Shaping a nanobody against an Armatimonas response regulator

The target is a DNA-binding NarL/FixJ family response regulator from Armatimonas, possibly just one domain of it: MSTQPNRITTSCPLTPALKNLLETAVLLRTTNNKILADYLCVSEETVKSGFRRIGQQIQTHSRSETLLHALLQGWVVPPFEFRS

The starting binder is a nanobody of 126 residues: EVQLVESGGGLVQPGGSLRLSCAASGRTISKYDLAWYRQAPGKGRELVAGIVSSGTALYADSVKGRFTISRDNAKNTLYLQMNSLRPEDTAVYYCAAIRWPTDDDDDTFGKSFIYWGQGTLVTVSS

Backbone model:
Amino acid sequence: MSTQPNRITTSCPLTPALKNLLETAVLLRTTNNKILADYLCVSEETVKSGFRRIGQQIQTHSRSETLLHALLQGWVVPPFEFRS
Amino acid sequence: EVQLVESGGGLVQPGGSLRLSCAASGRTISKYDLAWYRQAPGKGRELVAGIVSSGTALYADSVKGRFTISRDNAKNTLYLQMNSLRPEDTAVYYCAAIRWPTDDDDDTFGKSFIYWGQGTLVTVSS
């Protein structure tokens, strides 16, 4: 059974809050719950839930895979030093 | 620290193939996510393909089915096999080693989580 593949090339399907979580992880260079929660002024449970929801939505199985996927799709832009 | 050195770039005709290599030194790459980025003249650097430390490979839509990323942890080397090359694949290709700290890591702000190679030029032209 074949189906025509669908590609998401530029638009981000994540809510602004979930996208901001990924942007913050890239900015702070970490997926540590406490560090992200402190920066975002949310609970650690909110950070954990955020990553779980993203993984379920884009079918990834780790925060590392989630971040690589987001970078690949252009939903987040790495810090300036990626160009060093 | 991790140092990365790319090789294998060159001039190739459309439809041709190249295999890029990225030799790592300083640390083993087994715990890193690895990636190939490219930068065409006048454009920003874009992610082409990545392979997480657990082995899952991911690709930009523009290269799916044509490029294959792989890693050889024993040789501390990352590869990119590029087939069916097109003029729009012309770019400087950079390898990157990426580490994403978690709650269980003893990691801090300010440590580089991405190491870059110097780049290797791929030109696809008839």

Numbering runs sequentially along each chain, with no antibody scheme. Every structure and outcome here is computed, not measured.

Let's look at the site. The binder's CDR2 lies against a target helix carrying E65, L68, H69 and L72, while its D33, in CDR1, hydrogen-bonds to target S64. CDR3 sets W100 against target V26, S64 and L67, then follows a polar target stretch from R29 to N33.

Round one makes the changes T56->E, Y59->F, F113->V and I114->L, which shift predicted binding unfavorably. In CDR2, E56 puts a negative charge beside target E65, where threonine rested. In CDR3, V113 loses phenylalanine's contact with target R29, although L114 reaches target F80. Repulsion and lost packing may both contribute, and we keep the starting design.

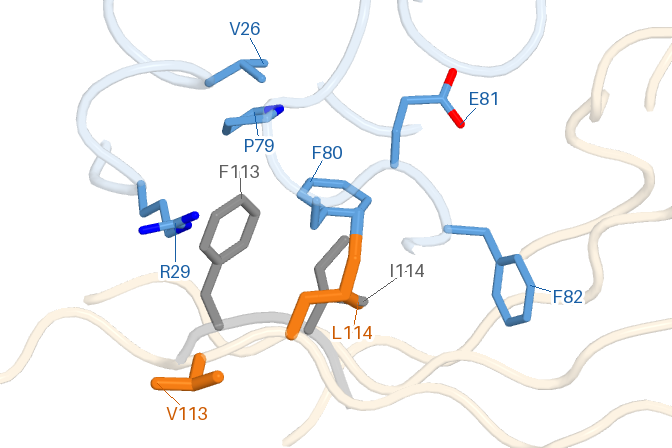
I114->L and F113->V near target R29, F80 and F82, with old side chains gray, new ones orange and target residues blue. These views use one predicted model apiece and draw its polar contacts as dashes; the text counts only contacts that most of the models share.

Round two tries G50->E, L58->A, F109->V and F113->E, and the computed binding outlook is strongly negative. No reliable bound arrangement emerges, so we can reason only from the old contacts. Binder L58 lay against target L68, H69 and L72, F109 against target I35, and F113 against target R29. Shrinking all three probably strips away useful surface.

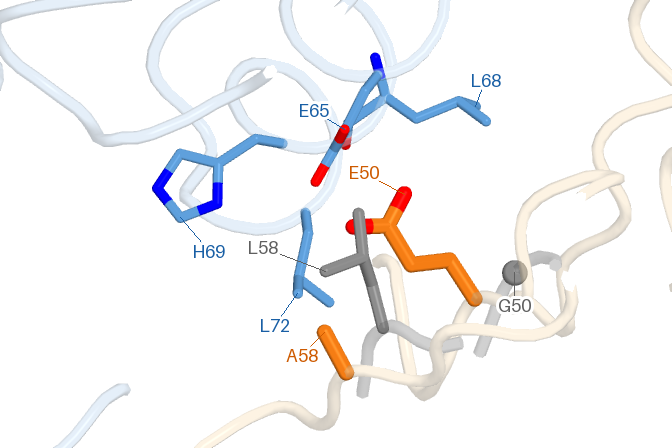
L58->A and G50->E, with target E65, L68, H69 and L72.

For the round three variant, G50->N, T102->Q and I114->L, predicted affinity falls sharply. The binder's placement becomes uncertain, yet the original residues hardly met the target, so contacts don't explain this. Perhaps CDR2 has little room for a side chain at position 50.

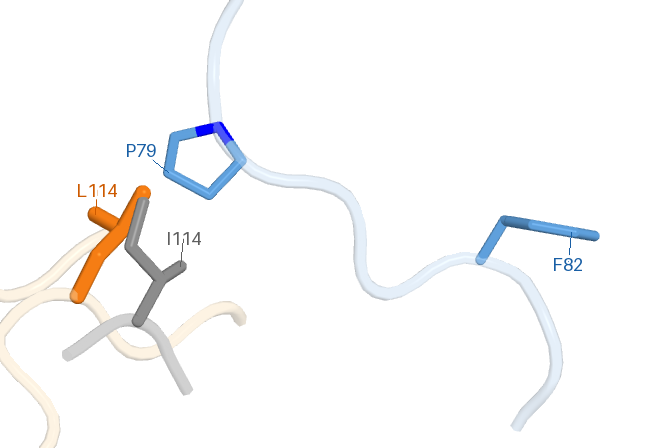
I114->L, with target P79 and F82.

With V52->I, F109->V, K111->D and I114->Y in round four, the binder is expected to hold on about as well as before. It shifts position: I52 adds target S64 to valine's contact with target E65, Y114 reaches target R29, and V109 only grazes target I35. Gains and losses may cancel, and we carry nothing forward.

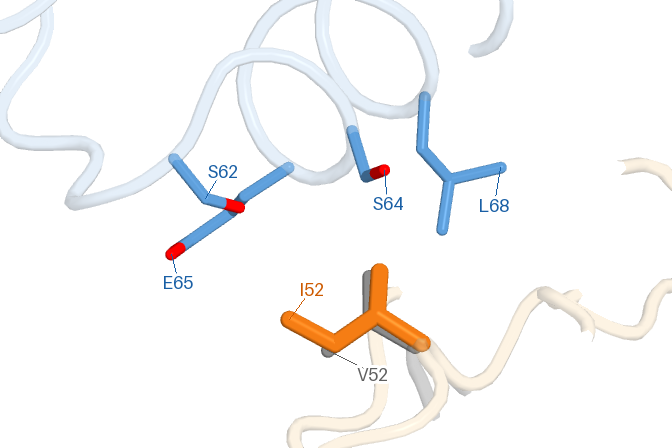
V52->I, with target S64, E65 and L68.

In round five, modelled binding after T56->I, L58->N, Y59->L and D103->I is greatly reduced, with no dependable complex. Binder D103, in CDR3, hydrogen-bonded to the side chain and backbone of target N33, which isoleucine's side chain cannot do. The short, polar N58 may also cover the target's leucines poorly.

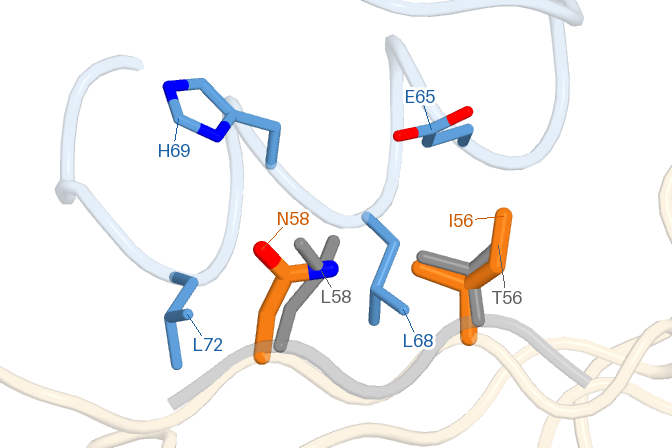
L58->N and T56->I, with target E65, L68, H69 and L72.

Round six brings D33->R, Y59->R, D103->E and G110->A, which shift predicted binding far downward and leave the docking unresolved. A long, positive arginine replaces the small acid that bonded to target S64. Glutamate keeps the charge at binder position 103, but might overreach target N33.

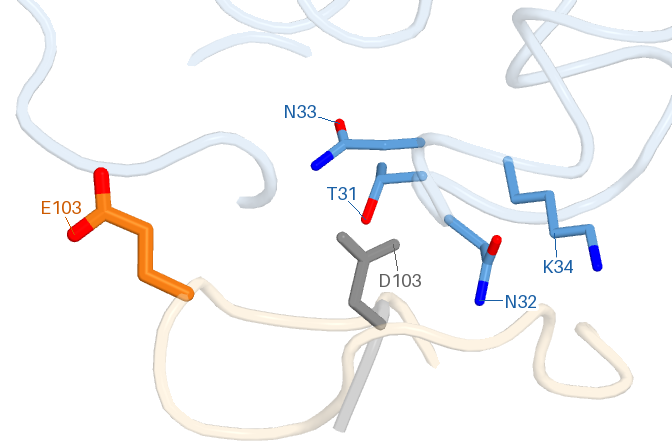
D103->E, laid onto the earlier design's pose, with target N32 and N33.

For round seven's D33->Y, P101->T and D103->S, the computed outlook is much poorer, without a trustworthy bound structure. Binder P101 rested on target T30 and paired its backbone with target T31. Replacing it may loosen CDR3 just as both aspartates' hydrogen bonds are put at risk.

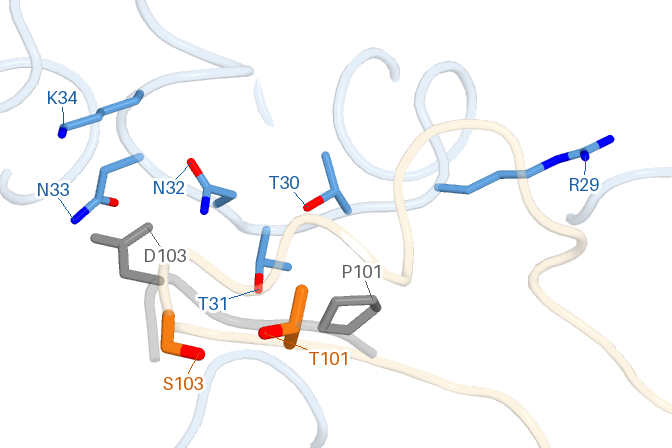
P101->T and D103->S, with target R29 through K34.

For the round eight variant, Y59->L, P101->Q and I114->V, predicted affinity rises, making this the best design so far. Unlike proline, glutamine can donate hydrogen bonds from both backbone and side chain. Q101 keeps the backbone pairing with target T31, extends it to target R29 and bonds to target T30. V114 now meets target R29, while L59, like the tyrosine, just brushes target L72.

The binder also shifts, and its W100, F109 and F113 lose target S64, I35 and R29 respectively. The new hydrogen bonds plausibly outweigh those losses, but no change is tested alone.

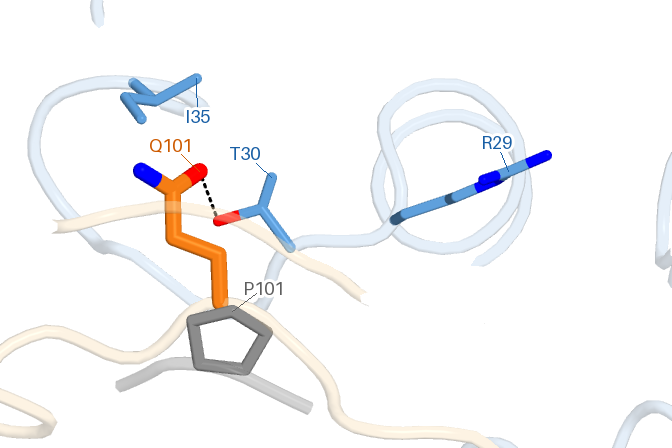
P101->Q, with target R29, T30 and I35.

With G50->E, T56->N and Q101->A in round nine, that new design is predicted to bind far less avidly, and its placement is unclear. Alanine cannot make glutamine's side-chain bond to target T30. Binder G50, which skimmed target L68, is also replaced again, so crowding is another candidate.

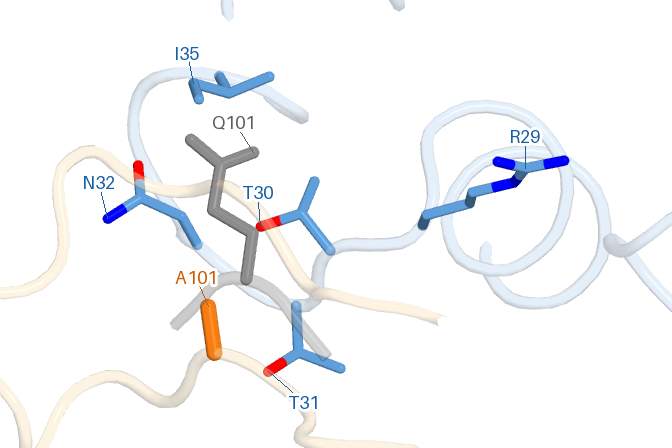
Q101->A, with target R29, T30, T31 and N32.

In round ten, computed binding after L58->P, T102->S, V114->P and Y115->H is much reduced. P58 keeps target L72 but gives up L68 and H69, P114 trades target R29 for F80, and binder Q101 loses a hydrogen bond to target T30. Extra packing by binder W100 and F113 apparently cannot compensate.

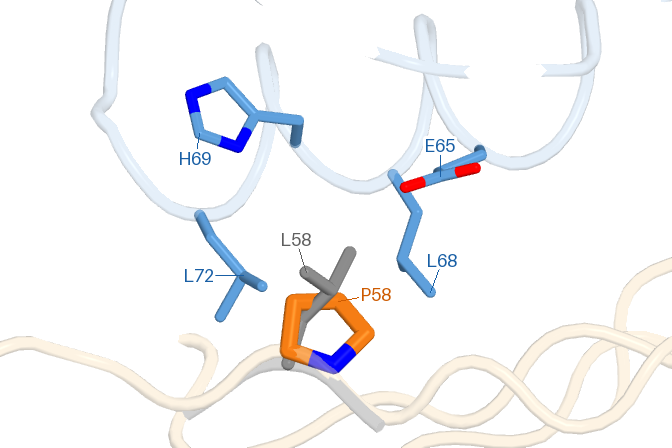
L58->P, with target L68, H69 and L72.

Round eleven places V52->T, Q101->P, G110->L and V114->A in the best design so far, shifting predicted binding unfavorably. P101 makes backbone hydrogen bonds to the target loop but lacks the side-chain bond to target T30. A114 lets go of target R29, and binder D103 ends up near the like-charged target E44. Any of these could matter.

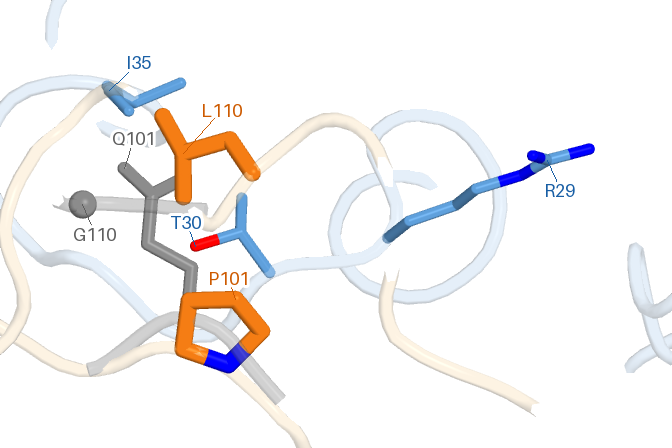
Q101->P and G110->L, with target R29, T30 and I35.

Round twelve tries D33->S, L59->K, I98->V and Y115->L, and the modelled outlook is strongly negative, with no convincing complex. Of the residues replaced, only D33 had a firm contact, its bond to target S64. Serine, shorter and uncharged, may be a poor substitute.

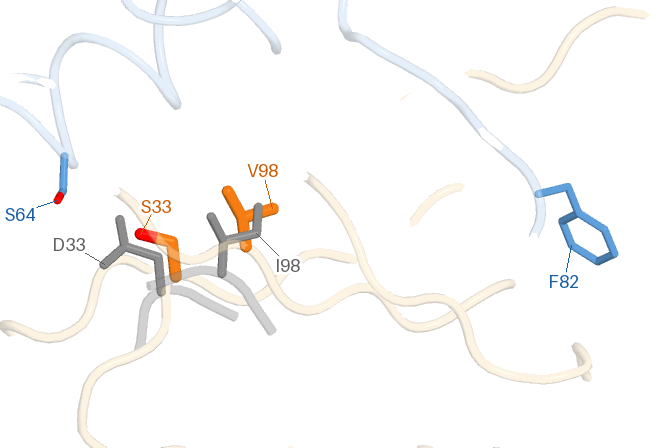
D33->S and I98->V, with target S64 and F82.

For round thirteen's variant, L59->W, W100->D, Q101->L and S112->Q, predicted affinity falls steeply, and the binder finds no settled position. Its W100 lay against target V26, R29 and L67, a largely greasy patch that should suit a small acid badly. Leucine also removes the amide that bonded to target T30.

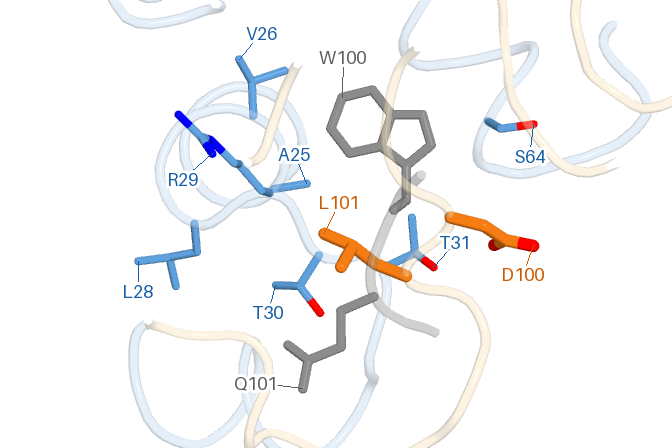
Q101->L and W100->D, laid onto the earlier design's pose, with target V26, R29 and T30.

With K31->L, V52->L and W100->Y in round fourteen, the binder is expected to bind far more weakly, in no clear orientation. Tyrosine is aromatic, but may not fill tryptophan's place against target V26 and L67. Binder L52 might also crowd target E65, whereas binder K31 had no lasting contact to lose. We still hold the round eight design.

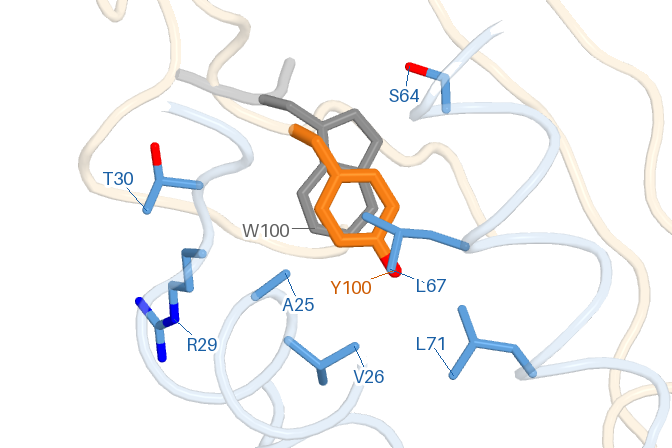
W100->Y, with target V26, R29 and L67.

In round fifteen, predicted binding after V52->T, L58->E, D103->N and F109->Y is improved, and we keep all four. E58 preserves leucine's contacts with target L68, H69 and L72 and adds a hydrogen bond to that histidine. Its carbon stem presumably does the packing while its tip accepts the bond. T52 reaches target S64 as well as E65, N103 keeps the bond to target N33's backbone but loses those to the N32 and N33 side chains, and Y109 stays off the target.

Elsewhere, binder T56 bonds to target E65, and binder Q101 pairs with target N32 and touches target I35. The credit belongs to the set.

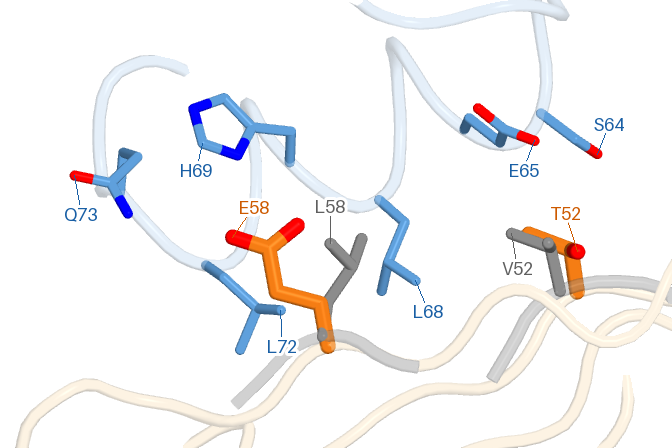
L58->E and V52->T, with target S64, E65, L68, H69 and L72.

Round sixteen adds T28->S, S54->T, N103->D and K111->G, which shift predicted binding favorably and are kept. D103 regains the side-chain bond to target N33, while the other three make no stable contact. As the binder resettles, framework Y37 meets target F82 and framework Q39 bonds to target S84. In exchange, binder T56 loses its bond to target E65, and binder Q101 and S112 leave target I35 and R29 respectively. The gain may owe as much to this repositioning as to the aspartate.

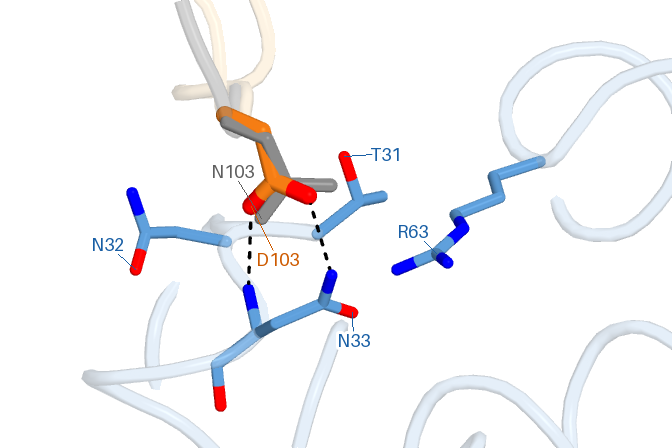
N103->D, with target T31, N32 and N33.

That gives us the best design overall, built from rounds eight, fifteen and sixteen. Its interface is confidently modelled, and it is predicted to bind far better than the start: EVQLVESGGGLVQPGGSLRLSCAASGRSISKYDLAWYRQAPGKGRELVAGITSTGTAELADSVKGRFTISRDNAKNTLYLQMNSLRPEDTAVYYCAAIRWQTDDDDDTYGGSFVYWGQGTLVTVSS

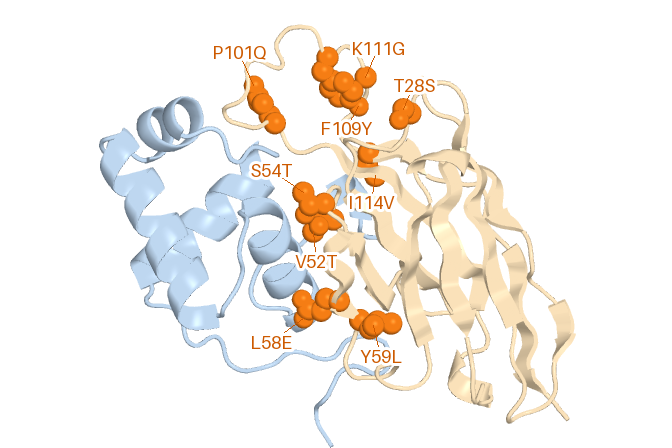
The whole final complex, with the target pale blue, the binder pale orange and side chains that differ from the start as orange spheres.

So what does this target want? Changes always come in groups here, so each preference is an inference. In the binder's CDR3, the predictions favor tryptophan at 100 against target V26, R29 and L67, glutamine at 101 to hydrogen-bond along the target loop, and a short aspartate or asparagine at 103 for target N33. Along the helix, they favor binder D33 for target S64, compact residues such as threonine at 52 and 56, and glutamate at 58, which both packs and bonds to target H69. Binder L47 covers target L71 and L72, while the binder's hydrophobic Y37, I98, F113, V114 and W116 gather around target F82.

The predictions argue against replacing binder D33, G50 or W100, placing an acid at 56 beside target E65, or cutting position 58 back to alanine, asparagine or proline. They favor adding hydrogen bonds while keeping the central packing intact.